# Minibinder interactions with a Streptomyces nucleic acid-binding protein

Target: MSTDFPDDLVQLQRDLHATTADLKAFLDQHPGSPEPTDGWTDRPGEGYWRDRQREPSPGWSDDDKAREQELRQQLLDLIDQVHTHPYWESLTGPDLVKARMKLKHVDDEPDEG

Starting binder: SEDEKLANEALAKLEEMIDEGKPDSLLDYFFSIILYFARRNNKKLVKKIVKEIKKKLSKKDEEYYKELPEYIEEEMDEIFVSRKN

Here is the predicted structure of the unmutated complex.
Amino acid sequence: MSTDFPDDLVQLQRDLHATTADLKAFLDQHPGSPEPTDGWTDRPGEGYWRDRQREPSPGWSDDDKAREQELRQQLLDLIDQVHTHPYWESLTGPDLVKARMKLKHVDDEPDEG
Amino acid sequence: SEDEKLANEALAKLEEMIDEGKPDSLLDYFFSIILYFARRNNKKLVKKIVKEIKKKLSKKDEEYYKELPEYIEEEMDEIFVSRKN
Repeated sequence: MSTDFPDDLVQLQRDLHATTADLKAFLDQHPGSPEPTDGWTDRPGEGYWRDRQREPSPGWSDDDKAREQELRQQLLDLIDQVHTHPYWESLTGPDLVKARMKLKHVDDEPDEG
Repeated sequence: SEDEKLANEALAKLEEMIDEGKPDSLLDYFFSIILYFARRNNKKLVKKIVKEIKKKLSKKDEEYYKELPEYIEEEMDEIFVSRKN
């Protein structure tokens, strides 16, 4: 059944899974508290690692906020492309619903037992 | 508001499609509307639409209407990806 889908539709679903994973990984690496934490050093503490080397920890930068938005927009675009794919016009009723659910799991390992 | 008016119009059309037994057109229209509000970051109206549609679907006995709520929930989880707690 997974081999019944057009190759471009399968690729869209795989891209969707990859984008979902990227977004989850991004969110895991950026805590929900975007407040910056100032590291501080004296002006250019070029010596060894002492208190002068503490890196600043800015919260969410504008680049990080933009990247989250970019990932979410990519995700929605992929979902849209999956749902509007012409393949679905060949299916009706319960077969359509089952096929849509099957595609969402296209990368799952075959369950032999 | 204008968004709430649009959501109510969409709900009325979705409910008509459910009554007419046209699940193929239902899914296409449903997700076009859901994605429209998702792009506008309006999770509240999406949840409202989903809640009302699932309520309507639960009253139907046809097999394909019984499977739709699970599929819709899986799509909502995908659209509104969040950090796992």

All structures and outcomes here reflect a computer's prediction of the interface rather than laboratory measurement.

## Helix 4 and its neighbours

Design 1 changed binder aspartate 24 to glutamate in helix 2, and leucine 68 to glutamine and tyrosine 71 to valine in helix 4. It ranked lower than the start. Glu24 lost a hydrogen bond to target Gly93, polar Gln68 left target Val97, and short Val71 no longer reached target Arg100 or Lys104.

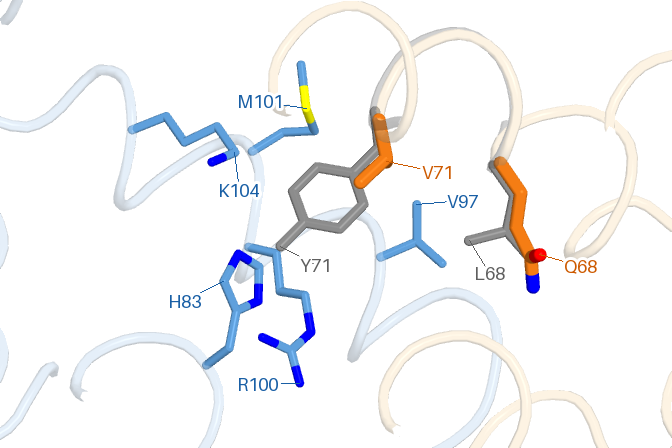
Tyrosine 71 to valine and leucine 68 to glutamine near target Val97 and Arg100, with old side chains gray, new ones orange and target residues blue. Dashes in these pictures mark polar contacts in a single prediction; the description keeps to bonds found in a majority of the models.

Design 2 combined glutamate 63 to lysine, tyrosine 71 to phenylalanine, glutamate 74 to proline and, in the terminal loop, valine 81 to aspartate. The modelled interface deteriorated sharply. Pro74 lost the hydrogen bond to target His105 and may have distorted helix 4, while charged Asp81 gave up packing against target Leu23 and Lys24.

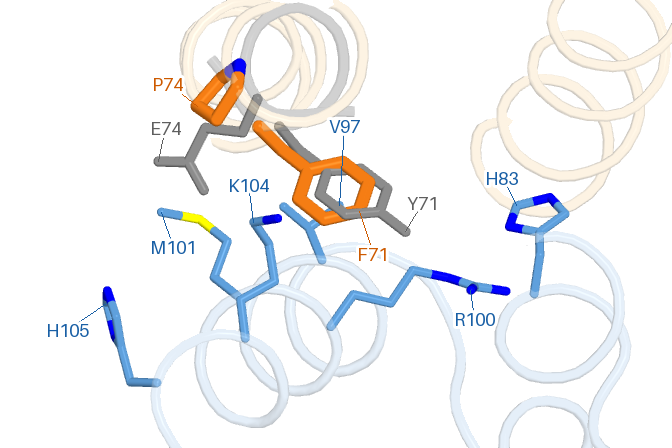
Tyrosine 71 to phenylalanine and glutamate 74 to proline near target Met101, Lys104 and His105.

Design 3 changed leucine 27 to phenylalanine in helix 2, asparagine 41 to arginine in the following loop, and tyrosines 64 and 71 to glutamate. It ranked higher and became the working design, carrying all four forward. Phe27 packed against target His83 and Arg100 instead of Leu96, and Glu64 retained the tyrosine's contacts. Arg41 and Glu71 formed salt bridges with target Glu68 and Arg100, respectively. Charge pairing plausibly helped, although no mutation was tested alone.

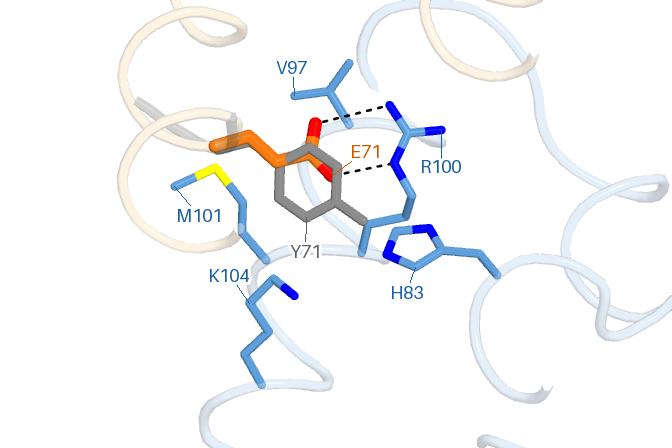
Tyrosine 71 to glutamate beside target Arg100 and Met101.

## The terminal loop and central patch

Design 4 introduced phenylalanine 27 to leucine, glutamate 67 to leucine, glutamate 74 to aspartate and arginine 83 to alanine. The modelled interface deteriorated. Leu67 broadened helix 4's packing, but Leu27 withdrew from target His83 and Arg100. In the terminal loop, Ala83 could not replace arginine's hydrogen bonds to the backbone of target Leu27 and His30.

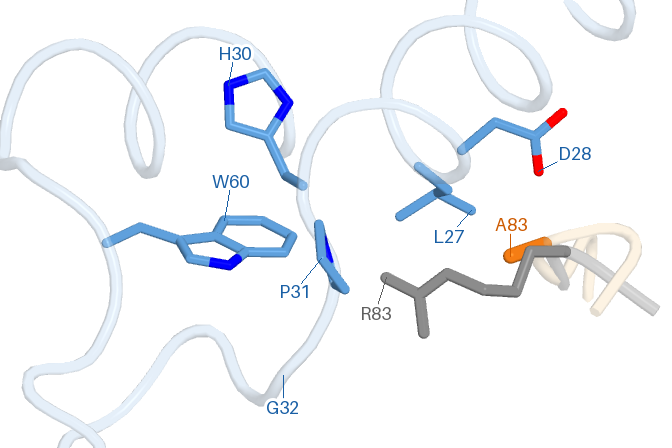
Arginine 83 to alanine near target Leu27 and His30.

Design 5, with aspartate 28 to tyrosine and phenylalanine 31 to valine in helix 2, plus isoleucine 79 to methionine in helix 4, ranked lower. Tyr28 reached target His83 and Trp88, and Met79 reached target Ile79. However, the smaller Val31 lost contact with that isoleucine, possibly offsetting these gains.

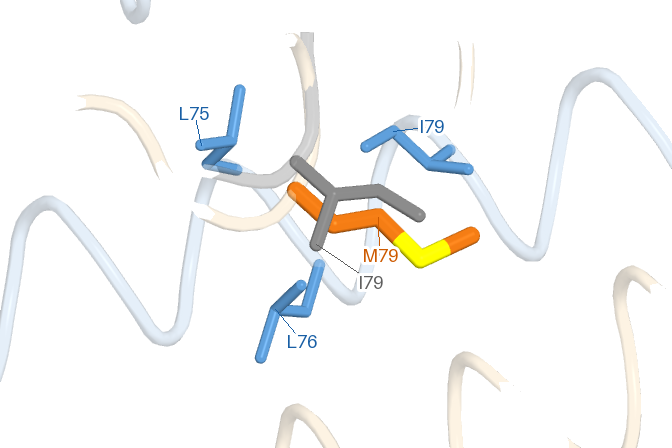
Isoleucine 79 to methionine beside target Leu76 and Ile79.

Design 6 changed phenylalanine 27 to tyrosine, glutamate 71 to valine, glutamate 75 to glutamine and valine 81 to glutamine. It ranked far lower. Tyr27 preserved the aromatic contacts, but neutral Val71 and Gln75 forfeited salt bridges to target Arg100 and Lys104. Polar Gln81 hydrogen-bonded to target Thr20 while packing less extensively than valine.

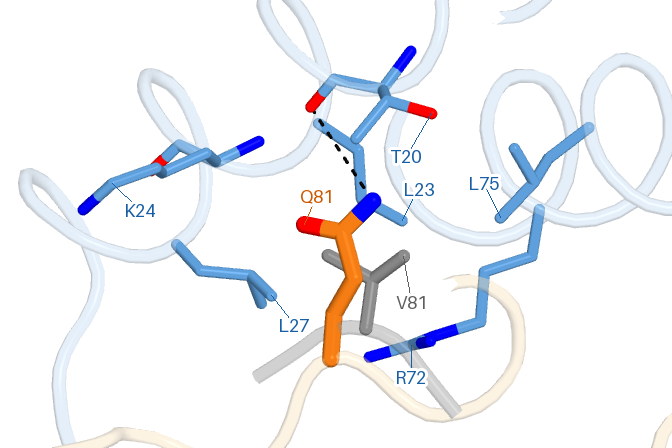
Valine 81 to glutamine near target Thr20, Leu23 and Lys24.

## Helix 2 and the acidic residues opposite

In design 7, phenylalanine 31 to methionine, arginine 39 to aspartate, glutamate 74 to glutamine and valine 81 to isoleucine brought a steep deterioration. The binder could not be placed reliably, leaving its contacts unknown. Arg39, in helix 2, had paired with target Asp77, which would be expected to repel an aspartate.

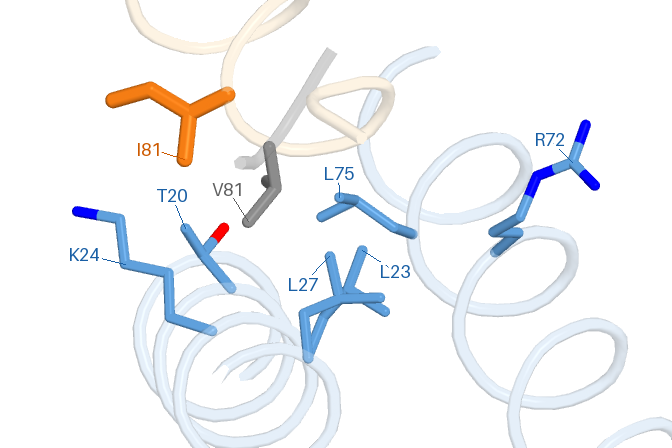
Valine 81 to isoleucine near target Leu23 and Lys24.

Design 8 carried phenylalanine 27 to methionine, arginine 39 to glutamine, glutamate 64 to serine and leucine 68 to valine, and ranked much lower. Gln39 still lay against target Leu76 but lacked the charge to pair with Asp77. Met27 and Val68 only grazed target Arg100 and Val97, respectively, and Ser64 lost target Gly93.

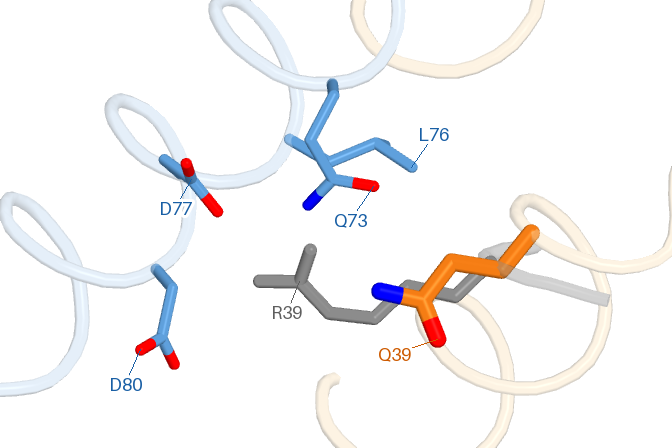
Arginine 39 to glutamine near target Leu76 and Asp77.

Design 9 changed phenylalanine 31 to leucine, arginine 41 to glutamate, glutamate 64 to lysine and leucine 68 to aspartate. It ranked far lower, with no dependable binding arrangement. In the previous arrangement, Glu41 would face like-charged target Glu68, and Asp68 would bring a charge against nonpolar target Val97.

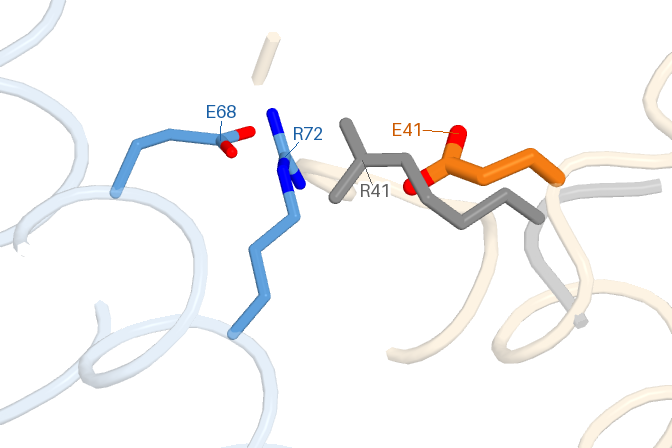
Arginine 41 to glutamate, overlaid on the earlier design's pose, near target Glu68 and Arg72.

With phenylalanine 31 to glutamate, arginine 39 to methionine and glutamate 78 to alanine, design 10 deteriorated severely. Its position on the target was uncertain. The mutations removed an aromatic ring from target Ile79 and His83, along with the charges that had paired with target Asp77 and Lys104.

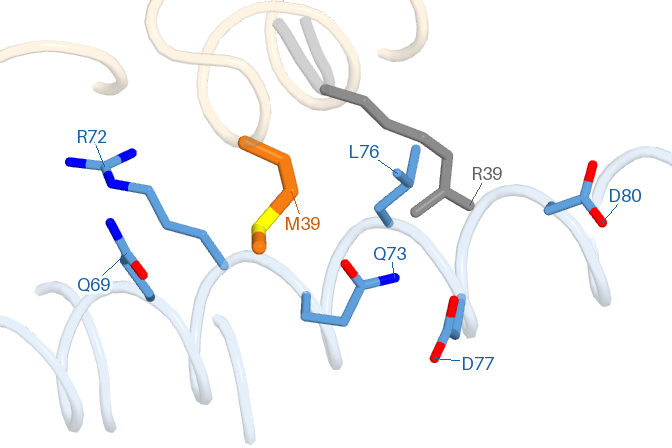
Arginine 39 to methionine near target Leu76, Asp77 and Asp80.

## The end of helix 4

Design 11 combined phenylalanine 31 to leucine, glutamate 78 to lysine and arginine 83 to glutamate, and ranked far lower. Leu31 kept the ring's packing partners, suggesting that the damage lay elsewhere. Lys78 replaced a salt bridge to target Lys104 with likely repulsion and lost target Gln13 and Leu16. Glu83 abandoned arginine's hydrogen bonds to the target backbone.

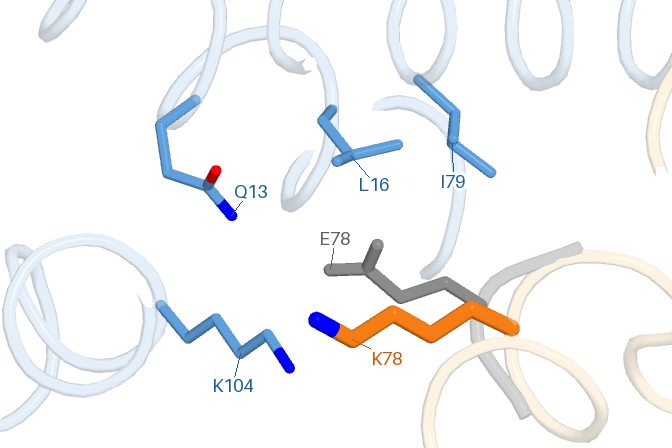
Glutamate 78 to lysine near target Gln13, Leu16 and Lys104.

Design 12 changed arginine 41 to lysine, glutamate 71 to valine, glutamate 74 to tyrosine and serine 82 to tyrosine. The modelled interface deteriorated greatly. Lys41, though still positive, did not pair with target Glu68, and Val71 lost the bridge to target Arg100. Tyr74 added packing against target Met101, whereas Tyr82 remained peripheral.

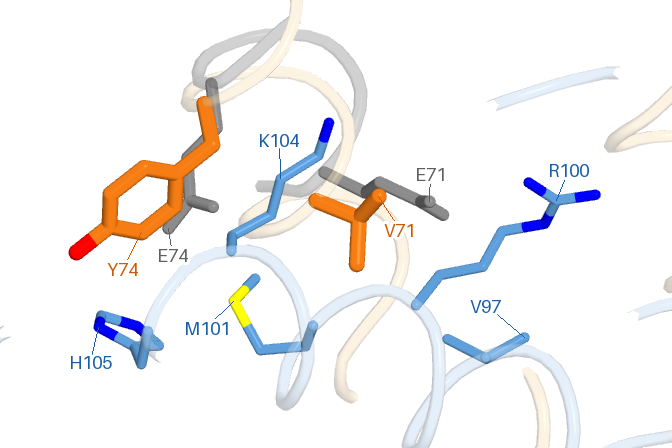
Glutamate 74 to tyrosine and glutamate 71 to valine near target Arg100, Met101 and Lys104.

Design 13 introduced glutamate 67 to leucine, isoleucine 79 to methionine and valine 81 to proline. The modelled interface improved, and this became the working design. Leu67 extended packing from target Lys98 to Pro94 and Val97, while Met79 added target Ile79. Pro81 lost a backbone hydrogen bond to target Arg72 but reached target Leu75. Broader nonpolar contact probably helped, although Leu67 and Met79 had each appeared in a lower-ranked combination.

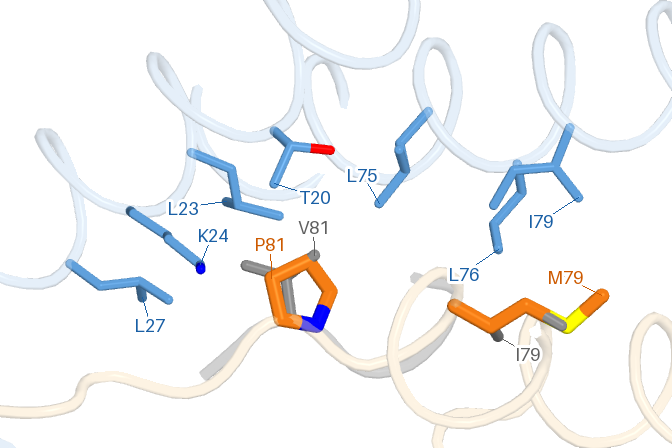
Valine 81 to proline and isoleucine 79 to methionine near target Leu23, Leu75 and Ile79.

## Charged contacts across both helices

Design 14, with phenylalanine 31 to glutamine, arginine 39 to valine, leucine 67 to isoleucine and arginine 83 to leucine, ranked far below the new working design. No reliable placement emerged. Losing the central ring, the partner for target Asp77 and the terminal arginine's hydrogen bonds may all have contributed.

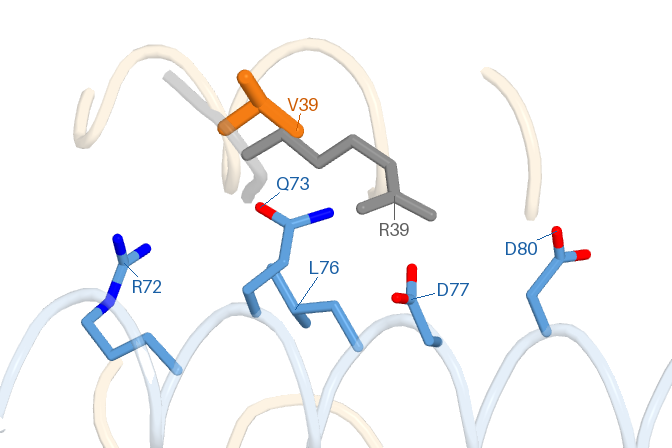
Arginine 39 to valine, overlaid on the earlier design's pose, near target Leu76 and Asp77.

Design 15 changed glutamate 63 to arginine, glutamate 71 to valine, glutamate 78 to tyrosine and serine 82 to lysine. It ranked much lower. The three replaced glutamates had formed salt bridges with target Lys98, Arg100 and Lys104, and Arg63 now faced a like charge. Tyr78 gained a hydrogen bond to target His17, apparently insufficient compensation.

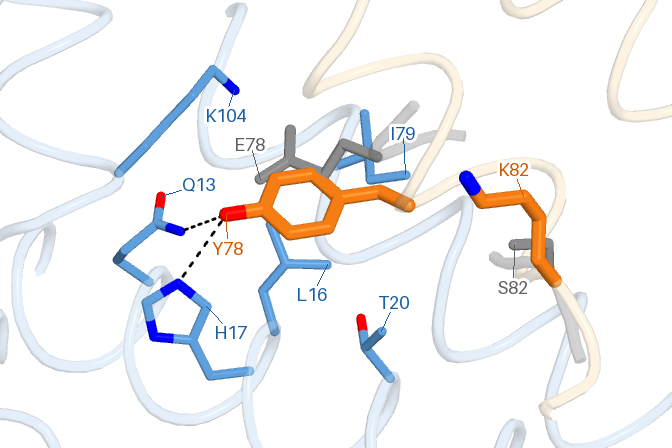
Glutamate 78 to tyrosine and serine 82 to lysine, with target Gln13, His17 and Lys104.

In design 16, phenylalanine 27 to tyrosine, arginine 41 to methionine, leucine 68 to phenylalanine and glutamate 74 to arginine produced a large deterioration. Both new rings kept their predecessors' partners. Uncharged Met41, however, lost the salt bridge to target Glu68 and the hydrogen bond to Gln69, and Arg74 lost its hydrogen bond to target His105.

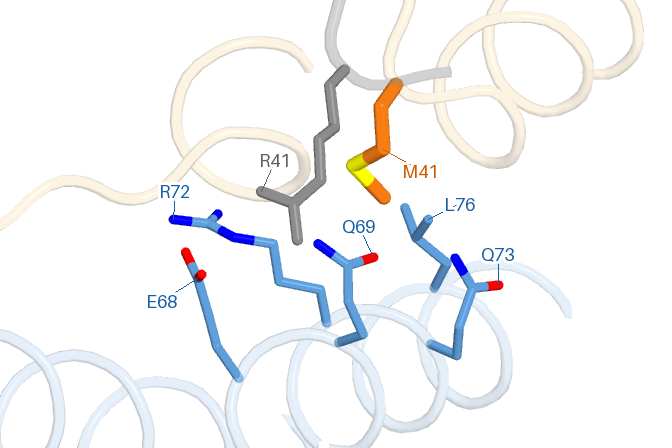
Arginine 41 to methionine near target Glu68, Gln69 and Arg72.

Design 17 changed glutamate 63 to phenylalanine, glutamate 64 to histidine, glutamate 74 to glutamine and glutamate 78 to aspartate, and ranked lower. Phe63 lost the salt bridge to target Lys98, His64 lost target Val97, and Gln74 lost target His105. The shorter Asp78 still paired with target Lys104 but no longer reached Gln13, Leu16 or Ile79.

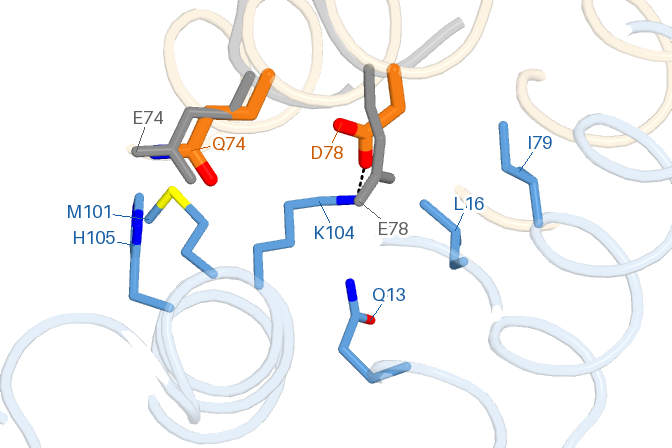
Glutamate 78 to aspartate and glutamate 74 to glutamine near target Gln13, Lys104 and His105.

## The interface as a whole

Design 13 was the best overall, ranking far above the start with a confidently predicted interface. It retained Phe27, Arg41, Glu64 and Glu71 from design 3 and added Leu67, Met79 and Pro81.

Final binder: SEDEKLANEALAKLEEMIDEGKPDSLFDYFFSIILYFARRRNKKLVKKIVKEIKKKLSKKDEEEYKLLPEEIEEEMDEMFPSRKN

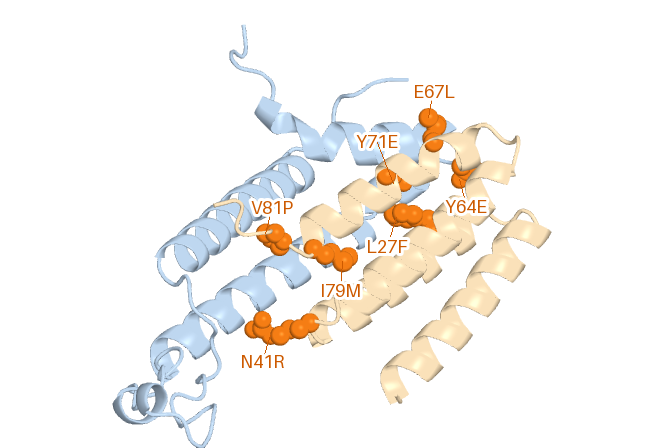
The final complex, with the target pale blue, the binder pale orange and side chains that differ from the start as orange spheres.

Because mutations came in groups, individual preferences remain inferences. The predictions favored nonpolar packing: phenylalanines at binder positions 27 and 31 against target His83, leucines at 67 and 68 against target Val97, methionine at 79 against target Leu76 and Ile79, and proline at 81 against target Leu23 and Leu75.

Around this packing, they favored long, complementary charged side chains. Binder arginines 39 and 41 paired with target Asp77 and Glu68, while binder Arg83 hydrogen-bonded to the target backbone. Binder glutamates 63, 71, 75 and 78 met target Lys98, Arg100 and Lys104, and Glu74 hydrogen-bonded to target His105.

The predictions argued against neutralizing or reversing these charges, shortening side chains at 31, 68 or 78, and placing polar residues at 31, 68 or 81.